# Designing a minibinder against a Burkholderiaceae DUF4265 protein

A tryptophan sits on a strand of this target, near a helix bearing methionine, phenylalanine and cysteine. The target is a DUF4265 domain-containing protein from Burkholderiaceae, possibly just one domain of it. Every structure and outcome below came from computational prediction, and none from a laboratory measurement.

Target sequence: MVAVKHDDLSMAFDFVSCAAPMEHNAYVSLDTGKVYWTSDYNDTFDEEVPDDLETSDRYLAIPHKNELGLGRSLALQFVAQELPECRDQVEEFFRRQGAYARLKDLLERKGILELWYSFEADSAERALRQWCAESGLEILES

Starting binder: NNDDDDEEIRIILYIMILELPKLIKFLERLEEDAEDSGSRGSASRRAALAEAIEALMRIMKRLLDILEDFDDDDDD

The two are predicted to dock like this:
């Protein structure tokens, strides 16, 4: 069982998840626990990136938040719990670009934006830990 | 032109997001080297490097959150 630093994993997950699926990618080595980042901007000036990240069974792709249920469905879950009167409005946000910006603006006007950030962070942490457990990765807390 | 400005901001955020991890990894390497050296003041240098790394990680998280607001989210 290989160990991965929590902060490396968390940052890589955020990198993968901040863009549309497959636009940003990150991989963890099952041999070393080292995390590698890739993107369309072709970052070849950094440390050596293995040529076989995408094809070798020794690297595991870090999932996008949508694969873990942390995207639109999580936002709608939060709204159903904390702001059910706005559920239809928030569903409409997700039919257009900029849904998260409009959601955050609404939640700020309602005074619960910090509650959302806590809910999102806690949900992401639990999902990532479960993904690591299912993938045979140990998390290093420091 | 506001459309050109928004695109320029997105590009700048992408560049920062790609470069900050390189800086963090460089500082982590310096932190490791300071531990191995055993030189005078190495504990103080390691503490300062750890604080800098933590601050950069917080900045990185904020930039990713801002980029999410600018990026296309219709696949969510």
């Amino acid at each position: 069982m290989v160990a991965v630093k929590h902060d490396d994993l968390s940052m890589a997950f955020d990198f993968v998840s901040c863009a549309a699926p497959m636009e940003h990618n990150a991989y963890v080595s099952l041999d070393t626990g080292k995390v590698y980042w890739t993107s369309d901007y072709n970052d070849t000036f950094d440390e050596e990136v293995p040529d076989d990240l995408e094809t070798s069974d020794r690297y595991l792709a870090i999932p996008h938040k949508n694969e873990l249920g942390l995207g639109r469905s999580l936002a709608l879950q939060f709204v159903a719990q904390e702001l059910p009167e706005c559920r239809d409005q928030v569903e409409e946000f997700f039919r257009r670009q900029g849904a998260y910006a409009r959601l955050k603006d609404l939640l700020e006007r309602k005074g619960i934006l910090e509650l959302w950030y806590s809910f999102e962070a806690d949900s992401a942490e639990r999902a990532l830990r479960q993904w690591c457990a299912e993938s045979g990765l140990e998390i290093l807390e420091s | 032109n506001n459309d050109d400005d928004d695109e320029e901001i997105r590009i700048i955020l992408y560049i920062m997001i790609l470069e900050l991890p390189k800086l963090i990894k460089f500082l982590e390497r310096l932190e490791e080297d300071a531990e191995d050296s055993g030189s005078r003041g190495s504990a103080s240098r390691r503490a300062a490097l750890a604080e800098a790394i933590e601050a950069l990680m917080r900045i990185m998280k904020r930039l990713l959150d801002i980029l999410e607001d600018f990026d296309d989210d219709d696949d969510d």

The 76-residue binder began without a reliable binding pose. Each round swapped binder residues in the parent sequence, meaning the best design up to that point, and was compared with it.

## Round 1: Y14W, L18M, L64V

Y14W and L18M in helix 1, with L64V in helix 2, left predicted binding about the same. Neither design docked convincingly, so contacts could not be compared, and the parent sequence stayed.

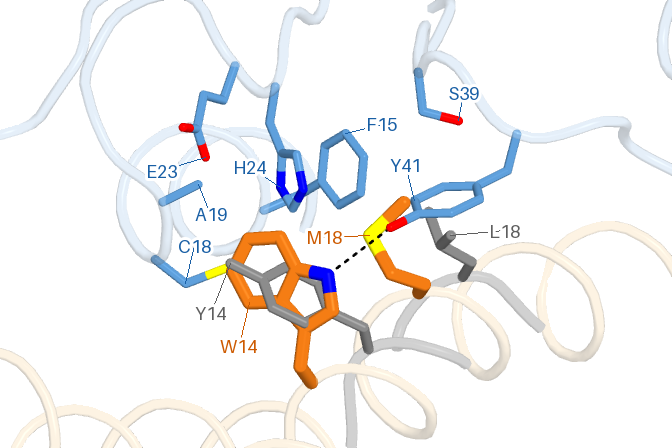
L18M and Y14W near target Phe15, His24 and Tyr41, with old side chains gray, new ones orange and target residues blue. Throughout, dashed lines are the polar contacts of just the one model drawn; the text goes by what most predictions agree on, which may be fewer bonds.

## Round 2: E28K, D69E, D71E

E28K, D69E and D71E were predicted to impair binding and were dropped. They reversed a charge in helix 1 and lengthened two acidic side chains, but with both poses uncertain, no contact explained the decline.

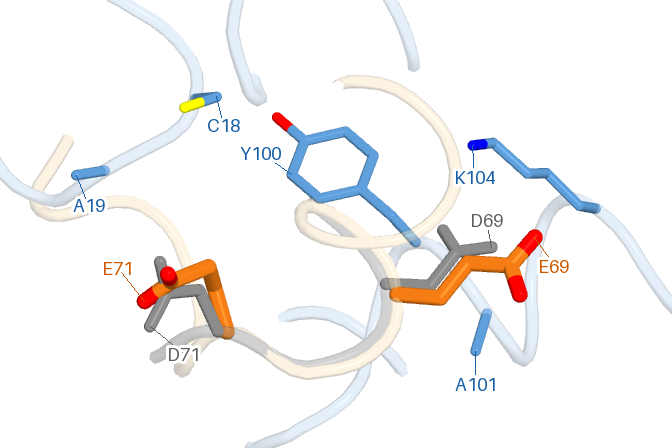
D69E and D71E near target Tyr100, Ala101 and Lys104.

## Round 3: L64F

With L64F, the modelled interaction got stronger, and the swap was kept. A credible pose emerged, with the new ring packed against target Met11, Asp14, Phe15, Cys18 and Trp37. Phenylalanine's broad, flat face probably covered this largely nonpolar patch better than leucine could.

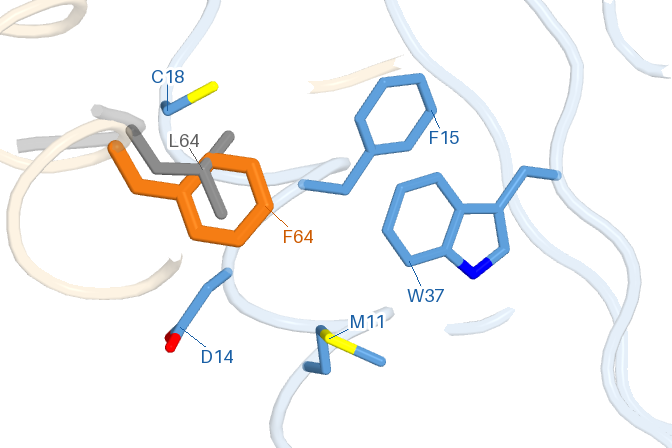
L64F with target Met11, Asp14, Phe15, Cys18 and Trp37.

## Round 4: R62L, L67Y, E68Q

The predicted effect of R62L, L67Y and E68Q, all in helix 2, was positive, and they entered the parent sequence. Binder Glu68 had formed salt bridges to target Lys65 and Lys104 but lay near the like-charged Glu120. Neutral glutamine hydrogen-bonded to Lys104 and still packed against target Tyr100, so relieving repulsion may have helped. Position 67 stayed on target Cys18, while position 62 lost a marginal contact. No swap could be credited individually.

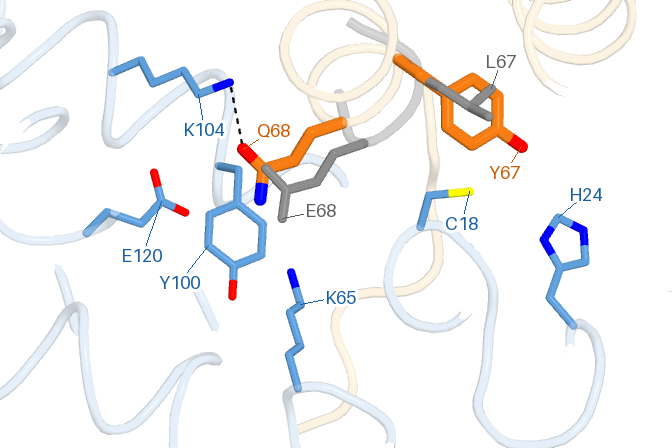
E68Q and L67Y with target Cys18, Lys65, Tyr100, Lys104 and Glu120.

## Round 5: R29K

R29K made no real difference to predicted binding and was not retained. The helix 1 arginine had only grazed target Asp46 and Glu47, and lysine found no lasting partner, suggesting a peripheral position.

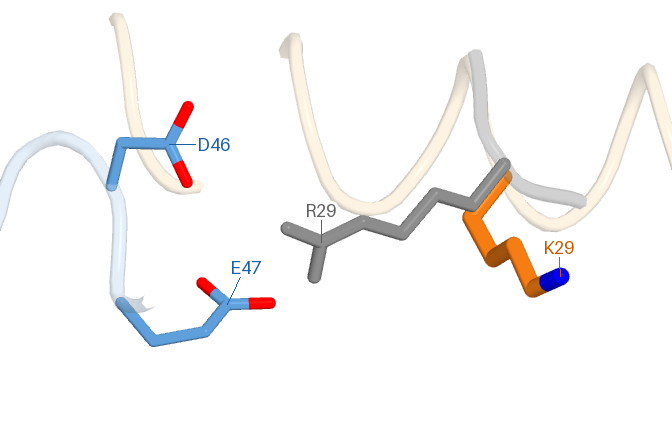
R29K near target Asp46 and Glu47.

## Round 6: D73Y

Predicted binding was essentially unchanged by D73Y, so the parent sequence stood. Tyrosine gave this previously unengaged tail position contacts with target Ala20 and Pro21. Binder Asp75 lost a backbone hydrogen bond to target Asn66, possibly offsetting them.

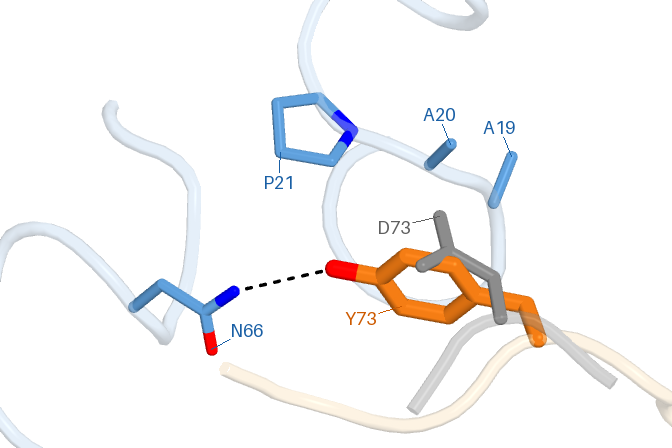
D73Y with target Ala19, Ala20, Pro21 and Asn66.

## Round 7: F64K, Q68S, D69E

F64K, Q68S and D69E made the modelled interaction much weaker and were discarded. No dependable pose remained. Lysine put a charge where the ring had covered nonpolar side chains, a likely cause. However, the other swaps also altered binder Gln68 and Asp69, both partners of target Lys104.

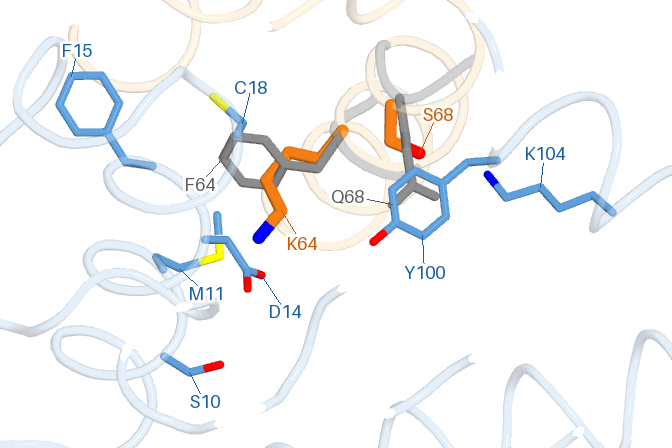
F64K and Q68S, laid onto the parent's pose, with target Met11, Phe15, Tyr100 and Lys104.

## Round 8: E28K, F64L, D69G

Predicted binding fell sharply with E28K, F64L and D69G, which were rejected. Lysine removed an acid near target Asp8, a plausible benefit, yet the pose became unreliable. Returning to leucine undid round 3, while glycine removed the salt bridge to target Lys104 and may have loosened helix 2.

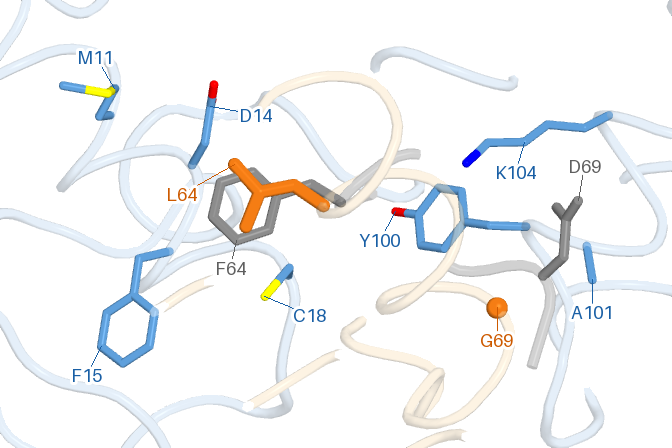
F64L and D69G near target Met11, Phe15, Cys18 and Lys104.

## Round 9: D76Q

D76Q had a neutral predicted effect and was set aside. The terminal aspartate had packed against target Arg72 and hydrogen-bonded to its backbone. Glutamine bonded to target Ser73 instead, apparently an even trade.

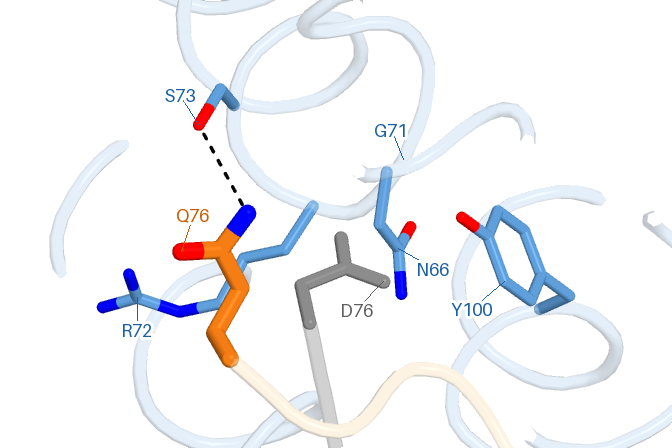
D76Q with target Arg72 and Ser73.

## Round 10: Y14L, R29K, F64R, D74M

Y14L, R29K, F64R and D74M were predicted to impair binding severely and were not kept. The design no longer settled into a trustworthy pose. Binder Tyr14 had packed against target His24 and Tyr41 and hydrogen-bonded to the histidine. Losing both this ring and binder Phe64 probably mattered more than changing the marginal positions 29 and 74.

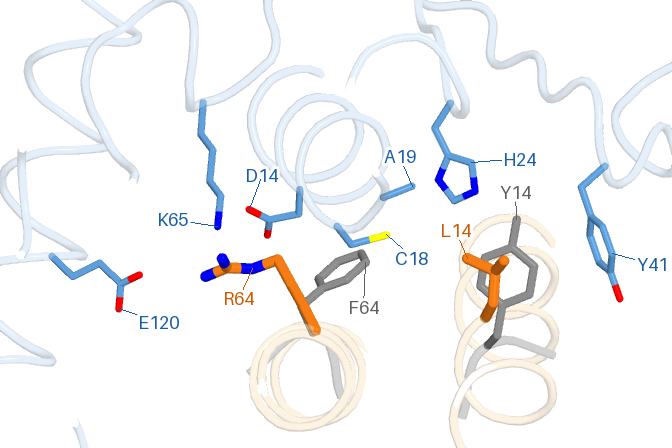
F64R and Y14L near target Asp14, Cys18, His24 and Tyr41.

## Round 11: L18F, K25W, D69R

The modelled interaction weakened with L18F, K25W and D69R, leaving the parent sequence in place. Position 18 moved from target Phe15 to Tyr41, and the tryptophan reached target Phe45 and Asp46. Arginine paired with target Glu114, but binder positions 65 and 69 both lost their salt bridges to target Lys104. That loss may have outweighed the new contacts.

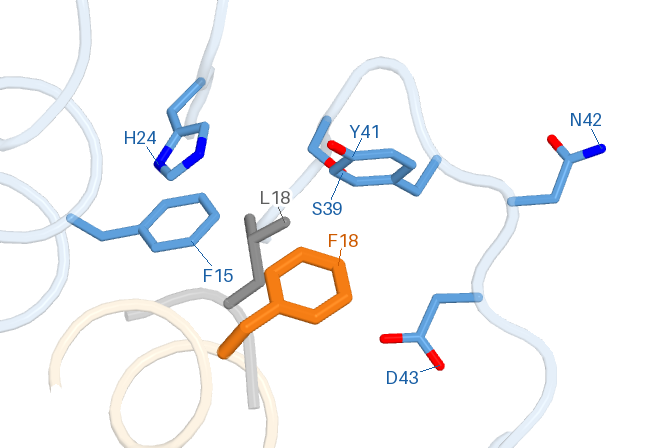
L18F with target Phe15, Ser39 and Tyr41.

## Round 12: L18F, K22E, Y67L

L18F, K22E and Y67L left predicted binding roughly level and were not adopted. Binder Phe18 lay against target Phe15 and Ser39, and position 67 stayed on target Cys18. Glutamate gave up the lysine's contacts with target Thr44 and Phe45. The pose also shifted, adding packing on target Trp37, so gains and losses may have cancelled.

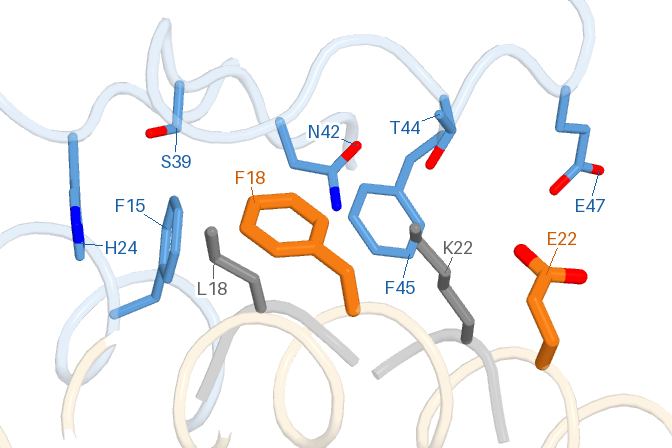
L18F and K22E with target Phe15, Ser39, Thr44 and Phe45.

## Round 13: F64W, D69L, D74S, D76I

The predicted effect of F64W, D69L, D74S and D76I was strongly negative, and all were dropped. No convincing pose survived. Tryptophan may have been too bulky for phenylalanine's place, but the set also stripped away acids that had engaged target Lys104 and Arg72.

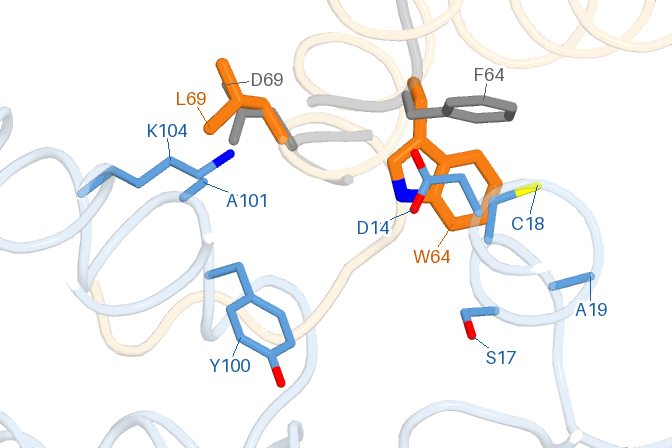
F64W and D69L, laid onto the parent's pose, with target Asp14, Cys18, Ala101 and Lys104.

## Round 14: E19S, M57F, M60A, D73A

E19S, M57F, M60A and D73A improved predicted binding and formed the new parent sequence. In helix 2, position 57 kept its contact with target Asp7 and added Met11, which the smaller Ala60 still touched. Binder Leu20 and Pro21 also reached that methionine. Binder Ala73 met target Ala19, while position 19 stayed marginal. Fuller burial of target Met11 was a plausible explanation, though no swap was tested alone.

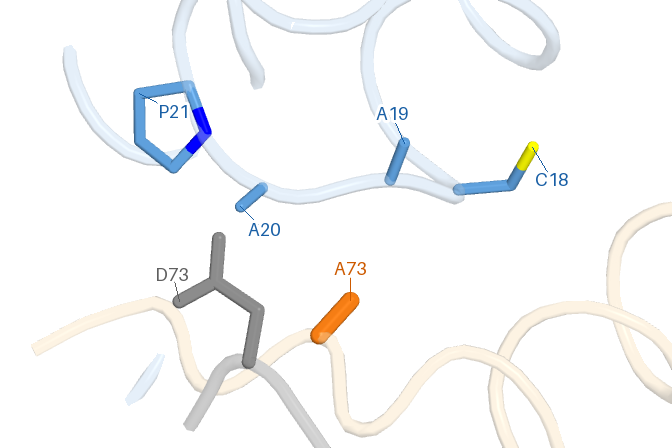
D73A with target Cys18, Ala19, Ala20 and Pro21.

## Round 15: Y14F, E28Q, F70L

Predicted binding was reduced by Y14F, E28Q and F70L, so they were discarded. Without its hydroxyl, binder residue 14 lost a hydrogen bond to target Ser39, and its packing moved from Tyr41 to Phe15. Position 28 lost a salt bridge to target Lys5. Either loss could have contributed, whereas position 70 had no stable contact in either design.

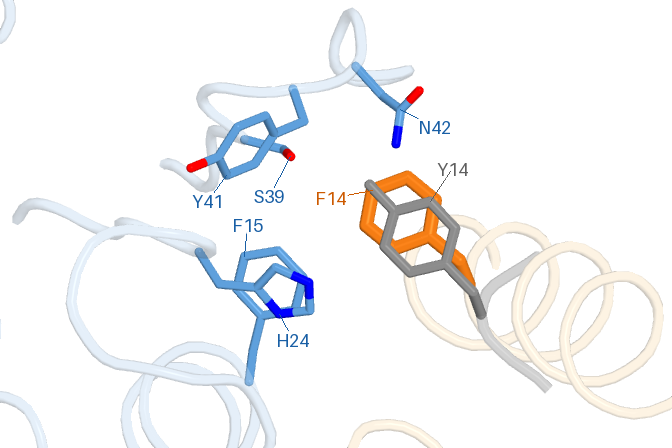
Y14F with target Phe15, His24, Ser39 and Tyr41.

## Round 16: P21G, E28Q, D76Q

P21G, E28Q and D76Q strengthened the modelled interaction and were carried forward. Glycine only brushed target Met11 and Trp37, where proline had packed, but removing proline may have let helix 1 sit better. Binder Leu18 gained target Tyr41, and binder Lys25 bonded to the backbone of target Val35. Binder Gln28 traded the salt bridge for a hydrogen bond to target Asp8, while Gln76 made only glancing contacts. Both glutamines had appeared earlier without a gain, so the combination may have mattered.

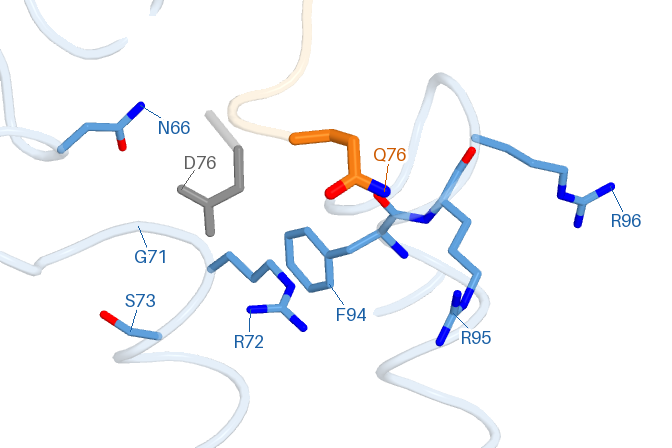
D76Q near target Arg72, Phe94, Arg95 and Arg96.

## Round 17: I12P, E31K, I59Q

With I12P, E31K and I59Q, the modelled interaction became far weaker, and the parent sequence was retained. None of these positions held a lasting target contact before or after. Yet the pose moved, and binder Leu18 and Phe26 lost target Trp37 and Phe45, respectively. Proline may have distorted helix 1, or glutamine may have disturbed the binder's own packing.

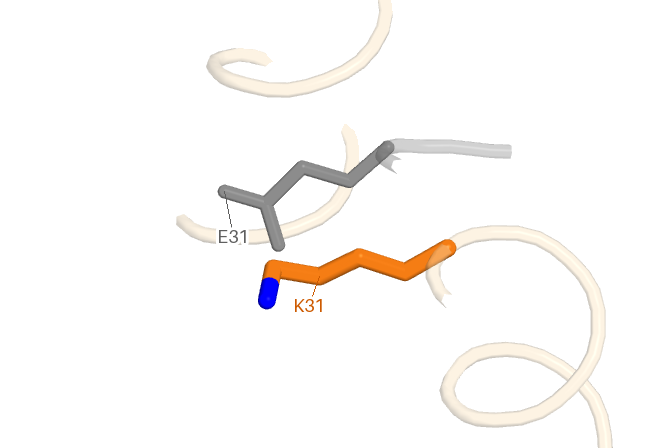
E31K, with no target residue close enough to be drawn.

## Round 18: Y67L

Y67L was predicted to improve binding and was kept. Tyrosine had contacted target Cys18, Ala19 and His24, with a hydrogen bond to the histidine, whereas leucine touched only Cys18. Binder Tyr14 gained packing on target Cys18 and Tyr41, suggesting that the smaller side chain made room for it. This reversal implied that tyrosine need not have driven the gain in round 4.

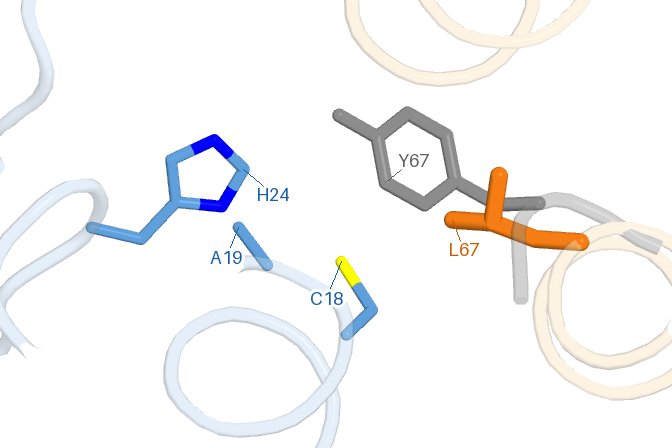
Y67L with target Cys18, Ala19 and His24.

## The resulting design

The round 18 design was the best overall: NNDDDDEEIRIILYIMILSLGKLIKFLQRLEEDAEDSGSRGSASRRAALAEAIEALFRIAKLLFDILQDFDDADDQ

It had a confidently modelled interface and far stronger predicted binding than the start. It carried E19S, P21G, E28Q, M57F, M60A, R62L, L64F, E68Q, D73A and D76Q, with position 67 back at leucine.

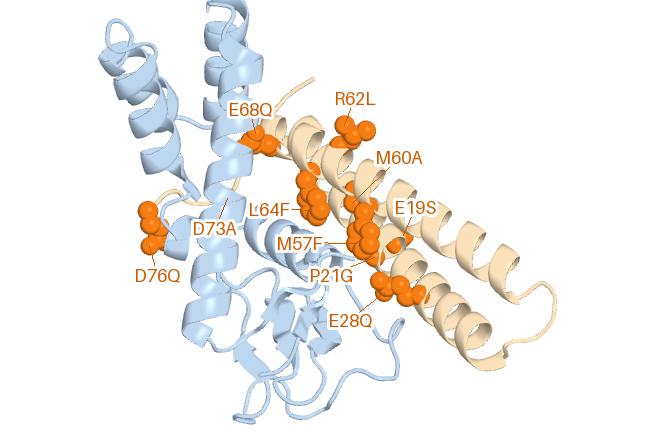
The whole final complex, with the target pale blue, the binder pale orange and side chains differing from the start as orange spheres.

## What this target wants

The predictions favored nonpolar cover over target Met11, Phe15 and Cys18. Binder Phe64 had the clearest support, since it helped on its own and every combination replacing it lost the pose. Binder Phe57, Ala60, Leu20 and Ile24 surrounded the methionine, and at position 67 leucine ultimately suited the cysteine better than tyrosine did.

In helix 1, the favored design placed binder Ile17 and Leu18 on target Trp37. Binder Tyr14 packed against target His24 and Tyr41 and hydrogen-bonded to the backbone of Cys18. At the polar rim, neutral binder Gln68 bonded to both target Lys104 and Glu120, acidic Asp69 paired with that lysine, and binder Lys61 paired with target Asp14.

The models argued against replacing binder Phe64, Tyr14 or Asp69 and against introducing proline into helix 1, although much of that evidence came from combined swaps. Single swaps at peripheral positions 29, 73 and 76 offered no predicted gain.